Engineer: The surface this nanobody covers is largely helical, with leucines set among charged and polar side chains. It belongs to our target, an XRE-family helix-turn-helix domain of a DNA-binding transcriptional regulator from Enterobacterales.

Target: MVPKRLKEARMEAGLSQAKLSQLLSVEEGVNTRSRFSSYEVGRTEPPFSLVKKIAELLDYPANYFYTEDDDFAKAVLQFHRERTDPESNPHYNSVVIEARKLSSKLDKVRKTVAQLNEYLKE

Starting nanobody: DVQLVESGGGLVQPGGSLRLSCAASESIISLYNMAWYRQGPGEQRELVAVILRSGTTYYADSVKGRFTISRDNAKNMVYLLMSNLRPEDTAVYYCNRFLGGPWGQGTQVTVSS

The predicted pose of the binder on its target:
Amino acid sequence: MVPKRLKEARMEAGLSQAKLSQLLSVEEGVNTRSRFSSYEVGRTEPPFSLVKKIAELLDYPANYFYTEDDDFAKAVLQFHRERTDPESNPHYNSVVIEARKLSSKLDKVRKTVAQLNEYLKE
Amino acid sequence: DVQLVESGGGLVQPGGSLRLSCAASESIISLYNMAWYRQGPGEQRELVAVILRSGTTYYADSVKGRFTISRDNAKNMVYLLMSNLRPEDTAVYYCNRFLGGPWGQGTQVTVSS
């Protein structure tokens, strides 16, 4: 694991090492805060099962923590963060994008018709 | 573009129960870790409970064993079941993505005899 990636992700989340350890319910060693400090300076290697839990909790892609190149790590994180935007996700096709646009327009039309029907009842 | 609307708050006696609901404007709740936060009078907003996309849950120590977070991805809803309520649980409760923003209006919970 790339130690600075763990520190970067934890600090961006606004979490202390102690708070991150608490949230993960890491089974205690003698000192869970010291364990995370050791990971972040590269003294010890966290198990991949723990890295997956950290990734899930922080909403980071697991491969971010194994990416040495700073620019590529940033690109990986950006791609993960944009996965929910159909305009920027390369896995969406034009049909899916158009279907969502039409659905949004239809919902607006339905709301307008409902408002008009309510007006006409008075 | 995505809005989260909290509801289900109210006045309840100590020891009572209440279920809070969080509705999203779009079917996206399954894509995120979701959380409930609360802010008491003159206090900072604090984390109450988290539910991960996997279904794994975490709780603040002050509510552990009394509160249950859940989600219904099909209905695009997140819930907070609060049991054995205490006066110190009085706060405005907010639903959001875990570690995300912006914040909605929240729903007021008041625990008083």
């Amino acid at each position: 694991m790339v130690p600075k990636r763990l520190k970067e992700a934890r600090m961006e989340a606004g979490l202390s090492q102690a708070k991150l350890s608490q949230l993960l319910s890491v089974e205690e060693g003698v000192n869970t805060r010291s364990r995370f400090s050791s990971y972040e300076v590269g003294r010890t290697e966290p198990p991949f099962s723990l890295v997956k839990k950290i990734a899930e909790l922080l909403d980071y892609p697991a491969n971010y923590f194994y990416t040495e190149d700073d620019d590529f790590a940033k690109a990986v994180l950006q791609f993960h963060r944009e996965r929910t935007d159909p305009e920027s996700n390369p896995h969406y096709n034009s049909v899916v994008i158009e279907a969502r646009k039409l659905s949004s327009k239809l919902d607006k039309v339905r709301k307008t018709v409902a408002q008009l029907n309510e007006y006409l009842k008075e | 573009d995505v809005q989260l609307v909290e509801s289900g708050g109210g006045l309840v006696q100590p020891g009572g129960s209440l279920r809070l609901s969080c509705a999203a404007s779009e079917s996206i709740i399954s894509l995120y870790n979701m959380a409930w936060y609360r802010q008491g009078p003159g206090e900072q907003r604090e984390l109450v409970a988290v539910i991960l996309r996997s279904g794994t849950t975490y709780y603040a120590d002050s509510v552990k064993g009394r509160f249950t977070i859940s989600r219904d991805n099909a209905k695009n809803m997140v819930y907070l079941l609060m049991s054995n309520l205490r006066p110190e649980d009085t706060a405005v409760y907010y639903c959001n993505r875990f570690l995300g923003g912006p914040w909605g209006q929240g729903t007021q919970v008041t625990v008083s005899s």

Analyst: All structures and binding outcomes here are computed, not measured. Numbering runs sequentially along each chain, without an antibody scheme. Each design makes one binder mutation in the parent, the best sequence so far.

Engineer: True or false: Asn33Ser, in CDR1, binds less tightly than the parent.

Analyst: True, predicted binding is far weaker. Asn33 hydrogen-bonds to the backbone of target Glu56 and Leu57. Serine yields no reliable pose, perhaps because it is too short to reach.

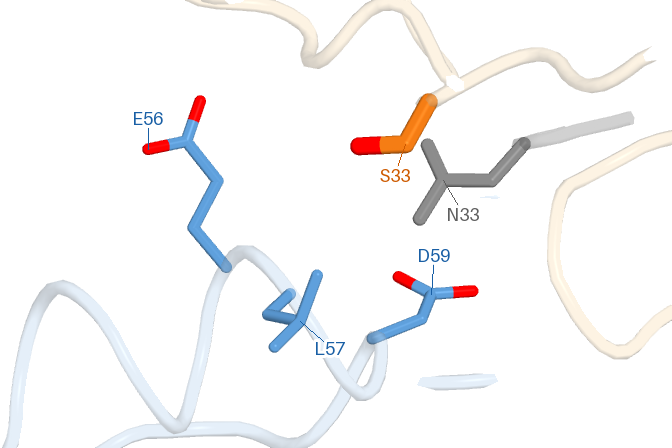
Asn33Ser near target Glu56, Leu57 and Asp59, with the old side chain gray, the new one orange and target residues blue. These views use one predicted model apiece and draw its polar contacts as dashes; some don't hold up in repeat predictions, and the text doesn't count them.

Engineer: What does Ser54Pro, in CDR2, do to binding?

Analyst: It weakens predicted binding. Ser54 hydrogen-bonds to target Glu56 through backbone and side chain. With proline the binder cannot be placed confidently; its ring may distort the loop.

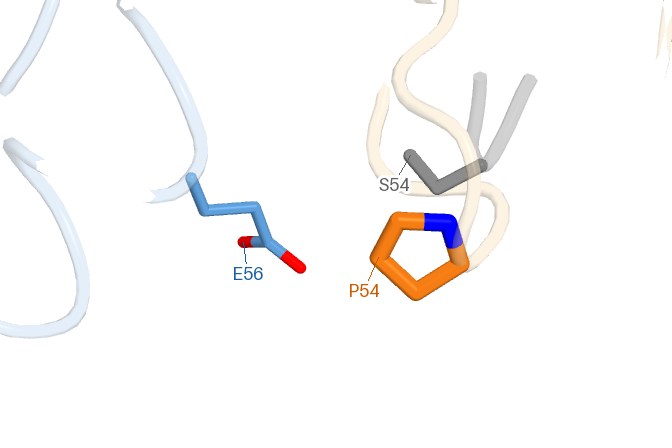
Ser54Pro beside target Glu56.

Engineer: Is Leu99Phe, in CDR3, a poorer binder?

Analyst: No, it is predicted to be equivalent. Phenylalanine keeps leucine's packing on target Ala13 and Leu58 and adds Asp59, but the extra bulk brings no evident benefit.

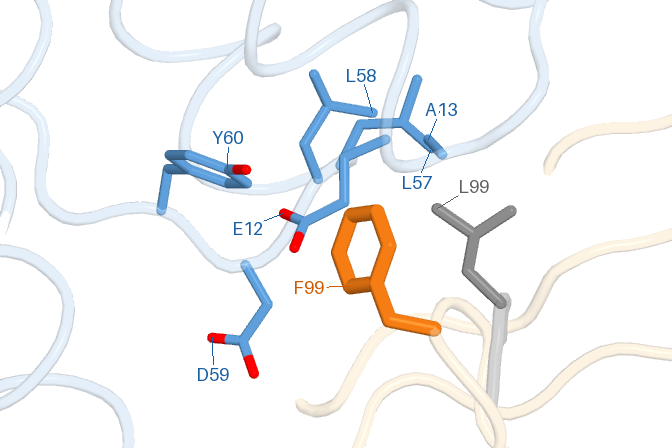
Leu99Phe near target Ala13, Leu58 and Asp59.

Engineer: Tighter or looser after Leu52Ile, in CDR2?

Analyst: Neither, in the prediction. The pose shifts, but isoleucine, similar in size and equally hydrophobic, rests against target Glu56 and Leu57 as leucine does.

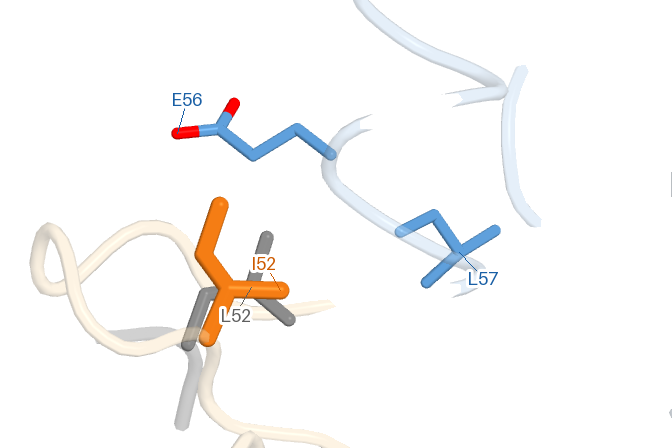
Leu52Ile with target Glu56 and Leu57.

Engineer: True or false: Leu52Tyr loosens binding.

Analyst: True, the predicted loss is large. No dependable pose emerges. The space against target Glu56 and Leu57 that holds leucine is probably too tight for an aromatic ring.

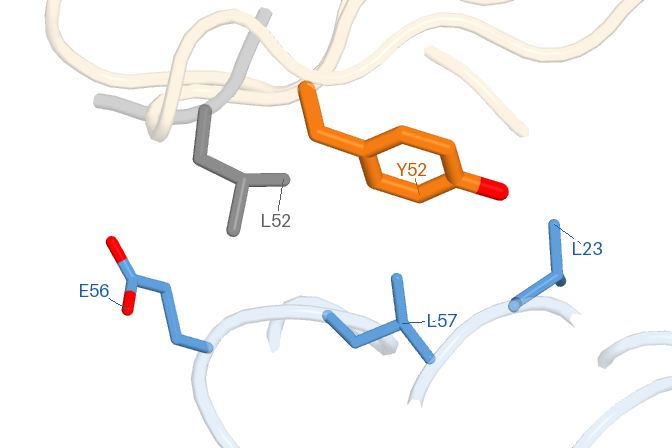
Leu52Tyr near target Leu23, Glu56 and Leu57.

Engineer: What does Tyr58Gln, in CDR2, do?

Analyst: Predicted binding holds steady. Tyrosine lies against target Leu23 and Leu57. Glutamine gives up Leu57 but still packs on Leu23 and hydrogen-bonds to its backbone, which may compensate.

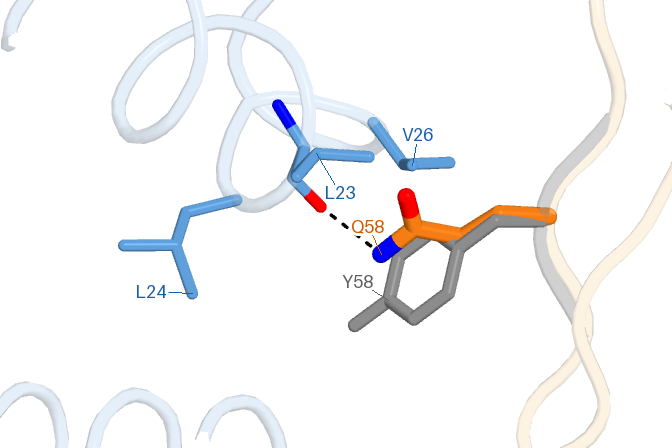
Tyr58Gln near target Leu23, Leu24 and Val26, with the old binder laid onto the new pose.

Engineer: Is Ser54Ala a poorer binder?

Analyst: No, an equivalent one by prediction. The pose moves, and alanine makes no lasting target contact. Serine's bonds to target Glu56 therefore seem dispensable, suggesting that proline's trouble is its constrained backbone.

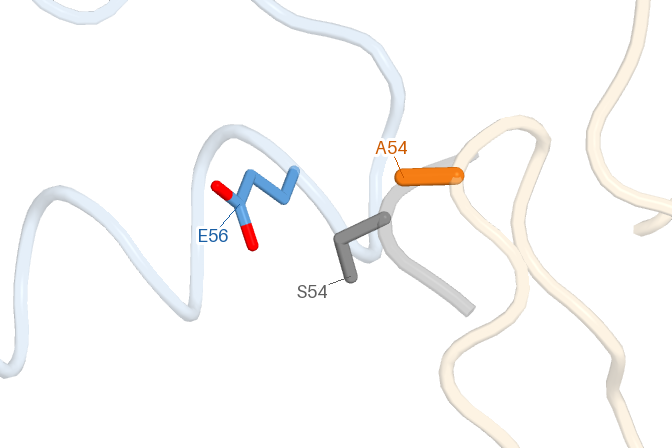
Ser54Ala beside target Glu56.

Engineer: Tighter or looser after Arg53Gln, in CDR2?

Analyst: Neither, as modelled. Arg53 sits near target Arg83, positive against positive. Glutamine removes that pairing but only grazes target Asp59 and Arg83, so relieving the repulsion alone appears insufficient.

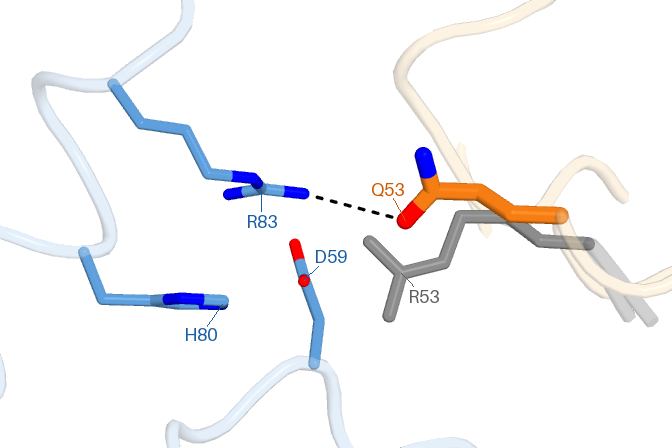
Arg53Gln near target Asp59, His80 and Arg83.

Engineer: True or false: Tyr58His binds less tightly.

Analyst: False; predicted binding is roughly equal. Histidine trades tyrosine's packing for a hydrogen bond to the backbone of target Leu23, the same backbone glutamine reaches.

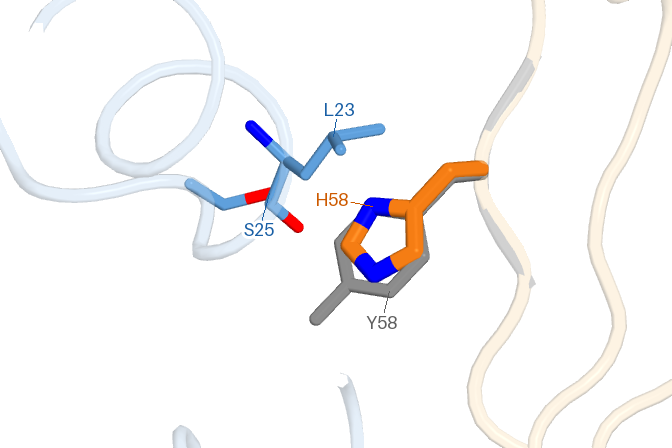
Tyr58His near target Leu23 and Ser25, with the old binder laid onto the new pose.

Engineer: What does Leu31Gln, in CDR1, do?

Analyst: Nothing notable to predicted binding. Leu31 packs on target Thr84, and its backbone hydrogen-bonds to target Arg83. Glutamine merely brushes both, so those contacts probably contribute little. The starting sequence remains the parent.

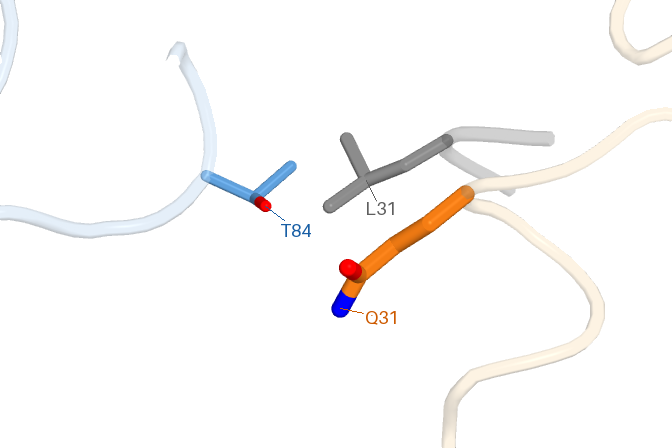
Leu31Gln beside target Thr84.

Engineer: Is Arg53Lys a poorer binder?

Analyst: No, it is predicted to be better, and becomes the parent. Where arginine sits near target Arg83, lysine forms a salt bridge with target Asp59. The pose also shifts, bringing binder framework residues Leu47 and Tyr59 to target Leu23 and Gln22, respectively. Those contacts also appear with Leu52Ile, without benefit, so lysine's placement is the likelier cause.

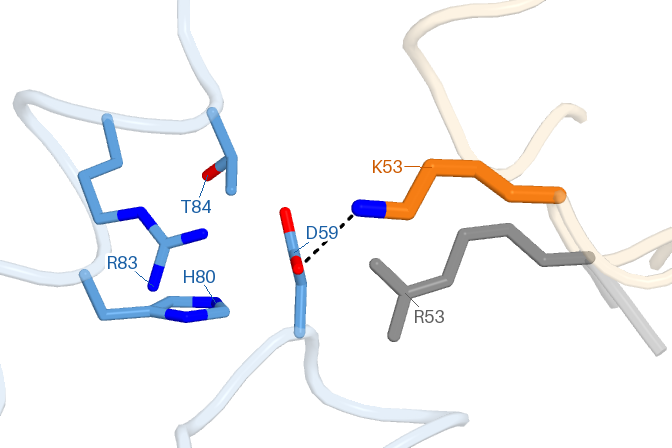
Arg53Lys near target Asp59, His80, Arg83 and Thr84.

Engineer: Tighter or looser after Phe98Leu, in CDR3?

Analyst: Looser, the prediction says. Both side chains touch target Leu57, so the contacts leave this unexplained, though leucine may fill the hydrophobic space less fully.

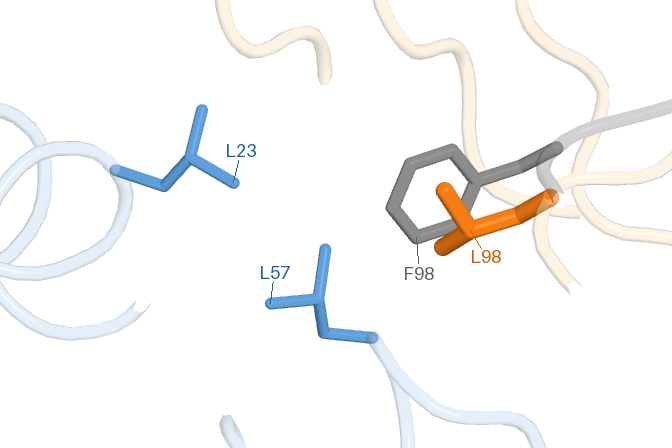
Phe98Leu with target Leu23 and Leu57.

Engineer: True or false: Phe98Tyr weakens binding.

Analyst: True, and predicted binding falls sharply. Phenylalanine's seat on target Leu57 gives way to an uncertain pose. The added hydroxyl plausibly finds neither room nor a partner among the target's leucines.

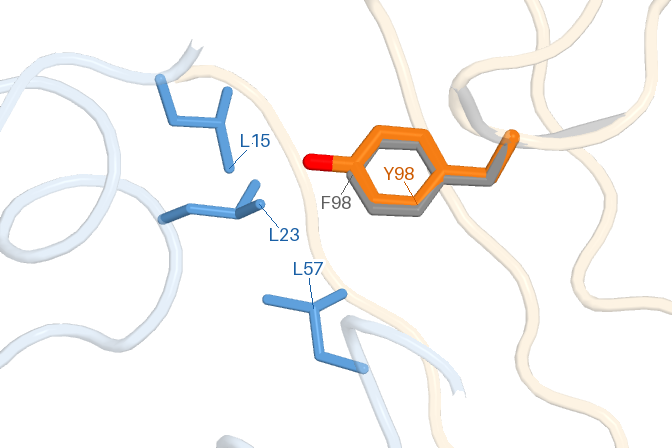
Phe98Tyr near target Leu15, Leu23 and Leu57, with the variant laid onto the earlier design's pose.

Engineer: What does Tyr58Ala do?

Analyst: It weakens predicted binding. In this parent, tyrosine covers target Leu23, Leu24 and Leu57. Alanine hardly reaches target Leu23 and Val26, and binder Tyr59 loses its backbone bond to target Gln22. Given the earlier glutamine and histidine results, this position seems to need enough length to pack or hydrogen-bond.

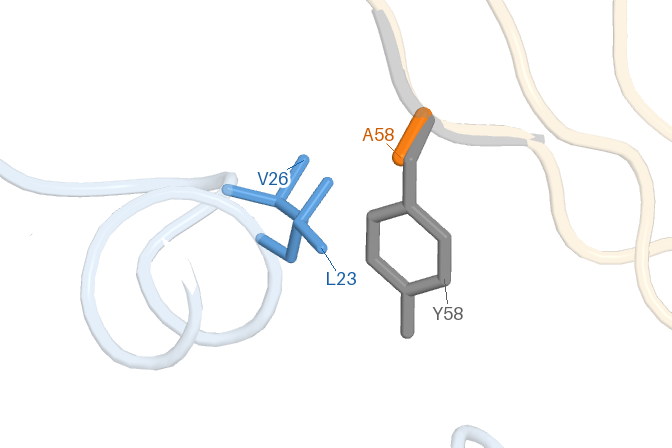
Tyr58Ala near target Leu23 and Val26, with the old binder laid onto the new pose.

Engineer: Is Leu99Lys a poorer binder?

Analyst: No, a better one by prediction, and it joins Lys53 in the parent. Leucine's packing on target Ala13 is exchanged for a salt bridge with target Asp85. Binder Asp1 comes near the like-charged target Glu87, but reaching this acidic stretch with a positive charge apparently outweighs that.

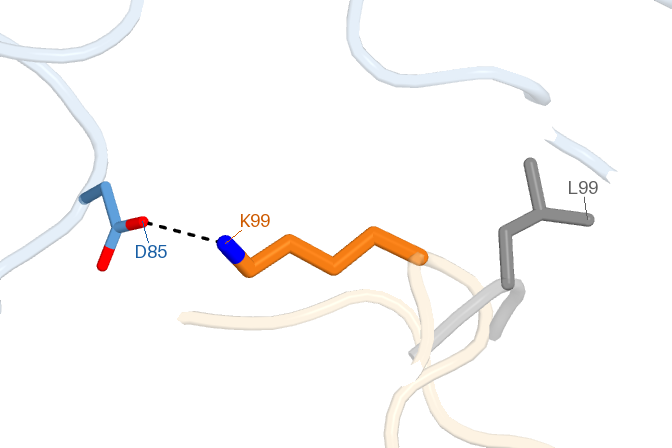
Leu99Lys beside target Asp85, with the old binder laid onto the new pose.

Engineer: Tighter or looser after Leu52Ala?

Analyst: Tighter, as modelled, so Ala52 is carried forward too. Alanine keeps contact with target Glu56 and releases Leu57, which binder Val50 now covers. Binder Thr56 gains a hydrogen bond to target Glu56, and the backbone of binder Leu47 bonds to target Lys19, while hydrogen bonds to target Gln22 are lost. A small residue may let its neighbours settle closer, consistent with tyrosine's poor showing here.

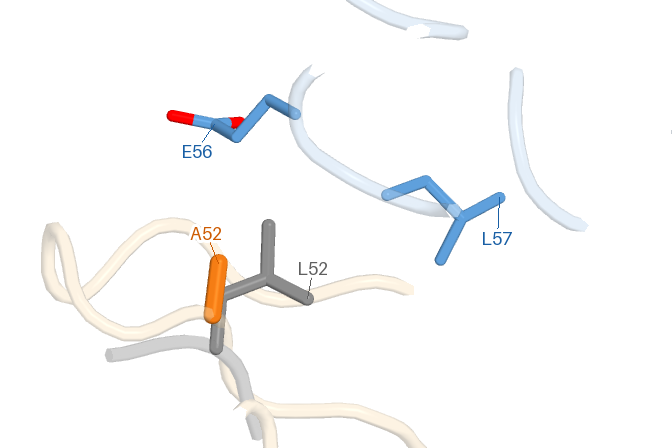
Leu52Ala with target Glu56 and Leu57.

Engineer: True or false: Tyr32Leu, in CDR1, binds less tightly.

Analyst: True, predicted binding drops. Tyr32 now hydrogen-bonds to target Asp85 and packs on Asp85 and Pro86. Leucine keeps only Pro86. Binder Lys99 also loses the salt bridges it has in this parent to target Asp85 and Glu87, and nears the positive target Arg81. A new bridge from binder Arg97 to target Asp85 apparently cannot compensate.

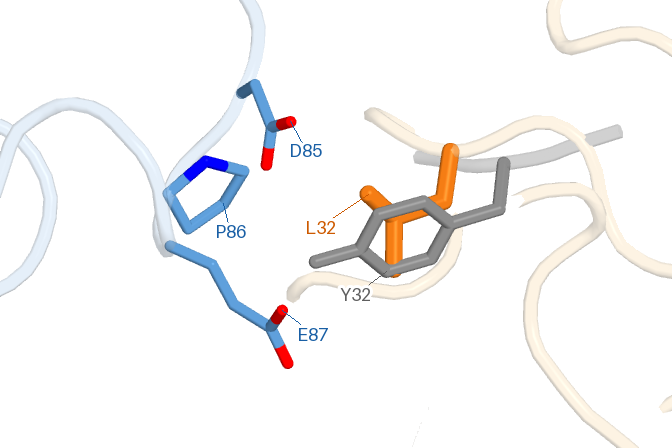
Tyr32Leu near target Asp85, Pro86 and Glu87.

Engineer: What does the reversal, Lys53Arg, do?

Analyst: It weakens predicted binding. Arginine keeps the bridge to target Asp59 and adds packing on target Thr84, so that bridge alone cannot explain lysine's advantage. Binder Lys99 loses target Glu87 and approaches target Arg81, suggesting that the bulkier arginine disturbs charge pairing elsewhere.

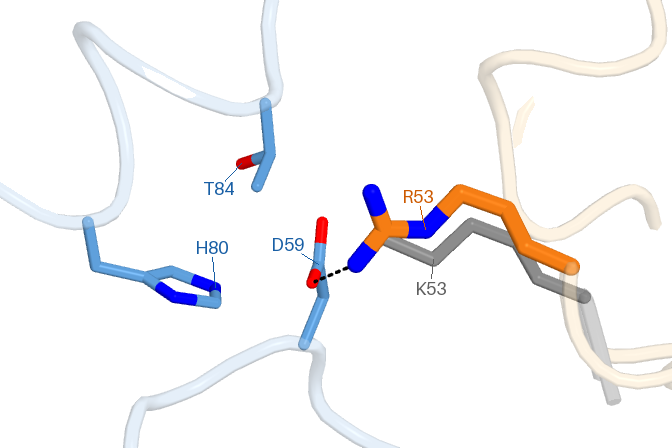
Lys53Arg near target Asp59, His80 and Thr84.

Engineer: Is Tyr32Ile a poorer binder?

Analyst: Yes, poorer in the prediction. Like leucine, isoleucine touches target Pro86 but cannot hydrogen-bond to Asp85. Binder Lys99 again parts from target Glu87 and nears Arg81, so tyrosine may help organize this polar region.

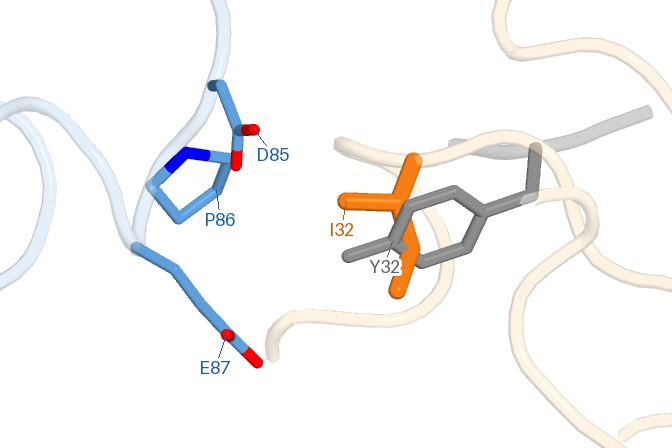
Tyr32Ile near target Asp85, Pro86 and Glu87.

Engineer: Which design comes out best overall?

Analyst: The one combining Arg53Lys, Leu99Lys and Leu52Ala. It is predicted to bind far better than the start, with a confidently modelled interface.

Final nanobody: DVQLVESGGGLVQPGGSLRLSCAASESIISLYNMAWYRQGPGEQRELVAVIAKSGTTYYADSVKGRFTISRDNAKNMVYLLMSNLRPEDTAVYYCNRFKGGPWGQGTQVTVSS

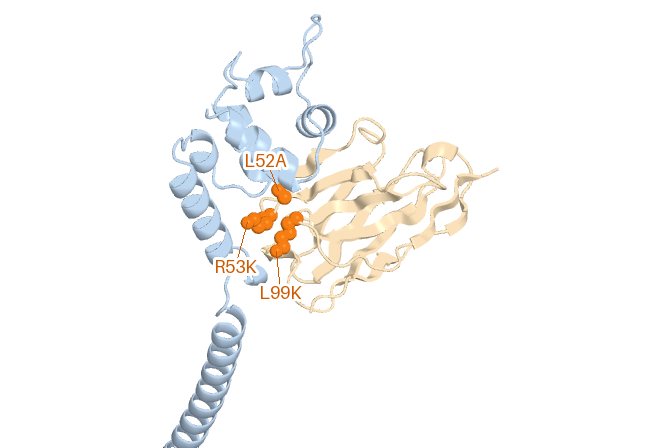
The whole final complex, with the target pale blue, the binder pale orange and side chains that differ from the start as orange spheres.

Engineer: What does this target want from a binder?

Analyst: The predictions favor covering its hydrophobic patch and pairing with the acids around it. Binder Phe98 lies on target Ala13, Leu15, Leu57 and Leu58, where a plain aromatic ring does best. Binder position 58 needs a side chain long enough to engage target Leu23. Binder Asn33 supplies hydrogen bonds to the backbone of target Glu56 and Leu57, and a small residue is preferred at binder position 52.

For the acids, the predictions favor binder Lys53 facing target Asp59, binder Lys99 facing target Asp85 and Glu87, and binder Tyr32 hydrogen-bonding to target Asp85. Binder positions 31 and 54 look more forgiving. On the binder, they disfavor aliphatic replacements at 32, serine at 33, tyrosine at 52, arginine at 53, proline at 54, alanine at 58, and leucine or tyrosine at 98.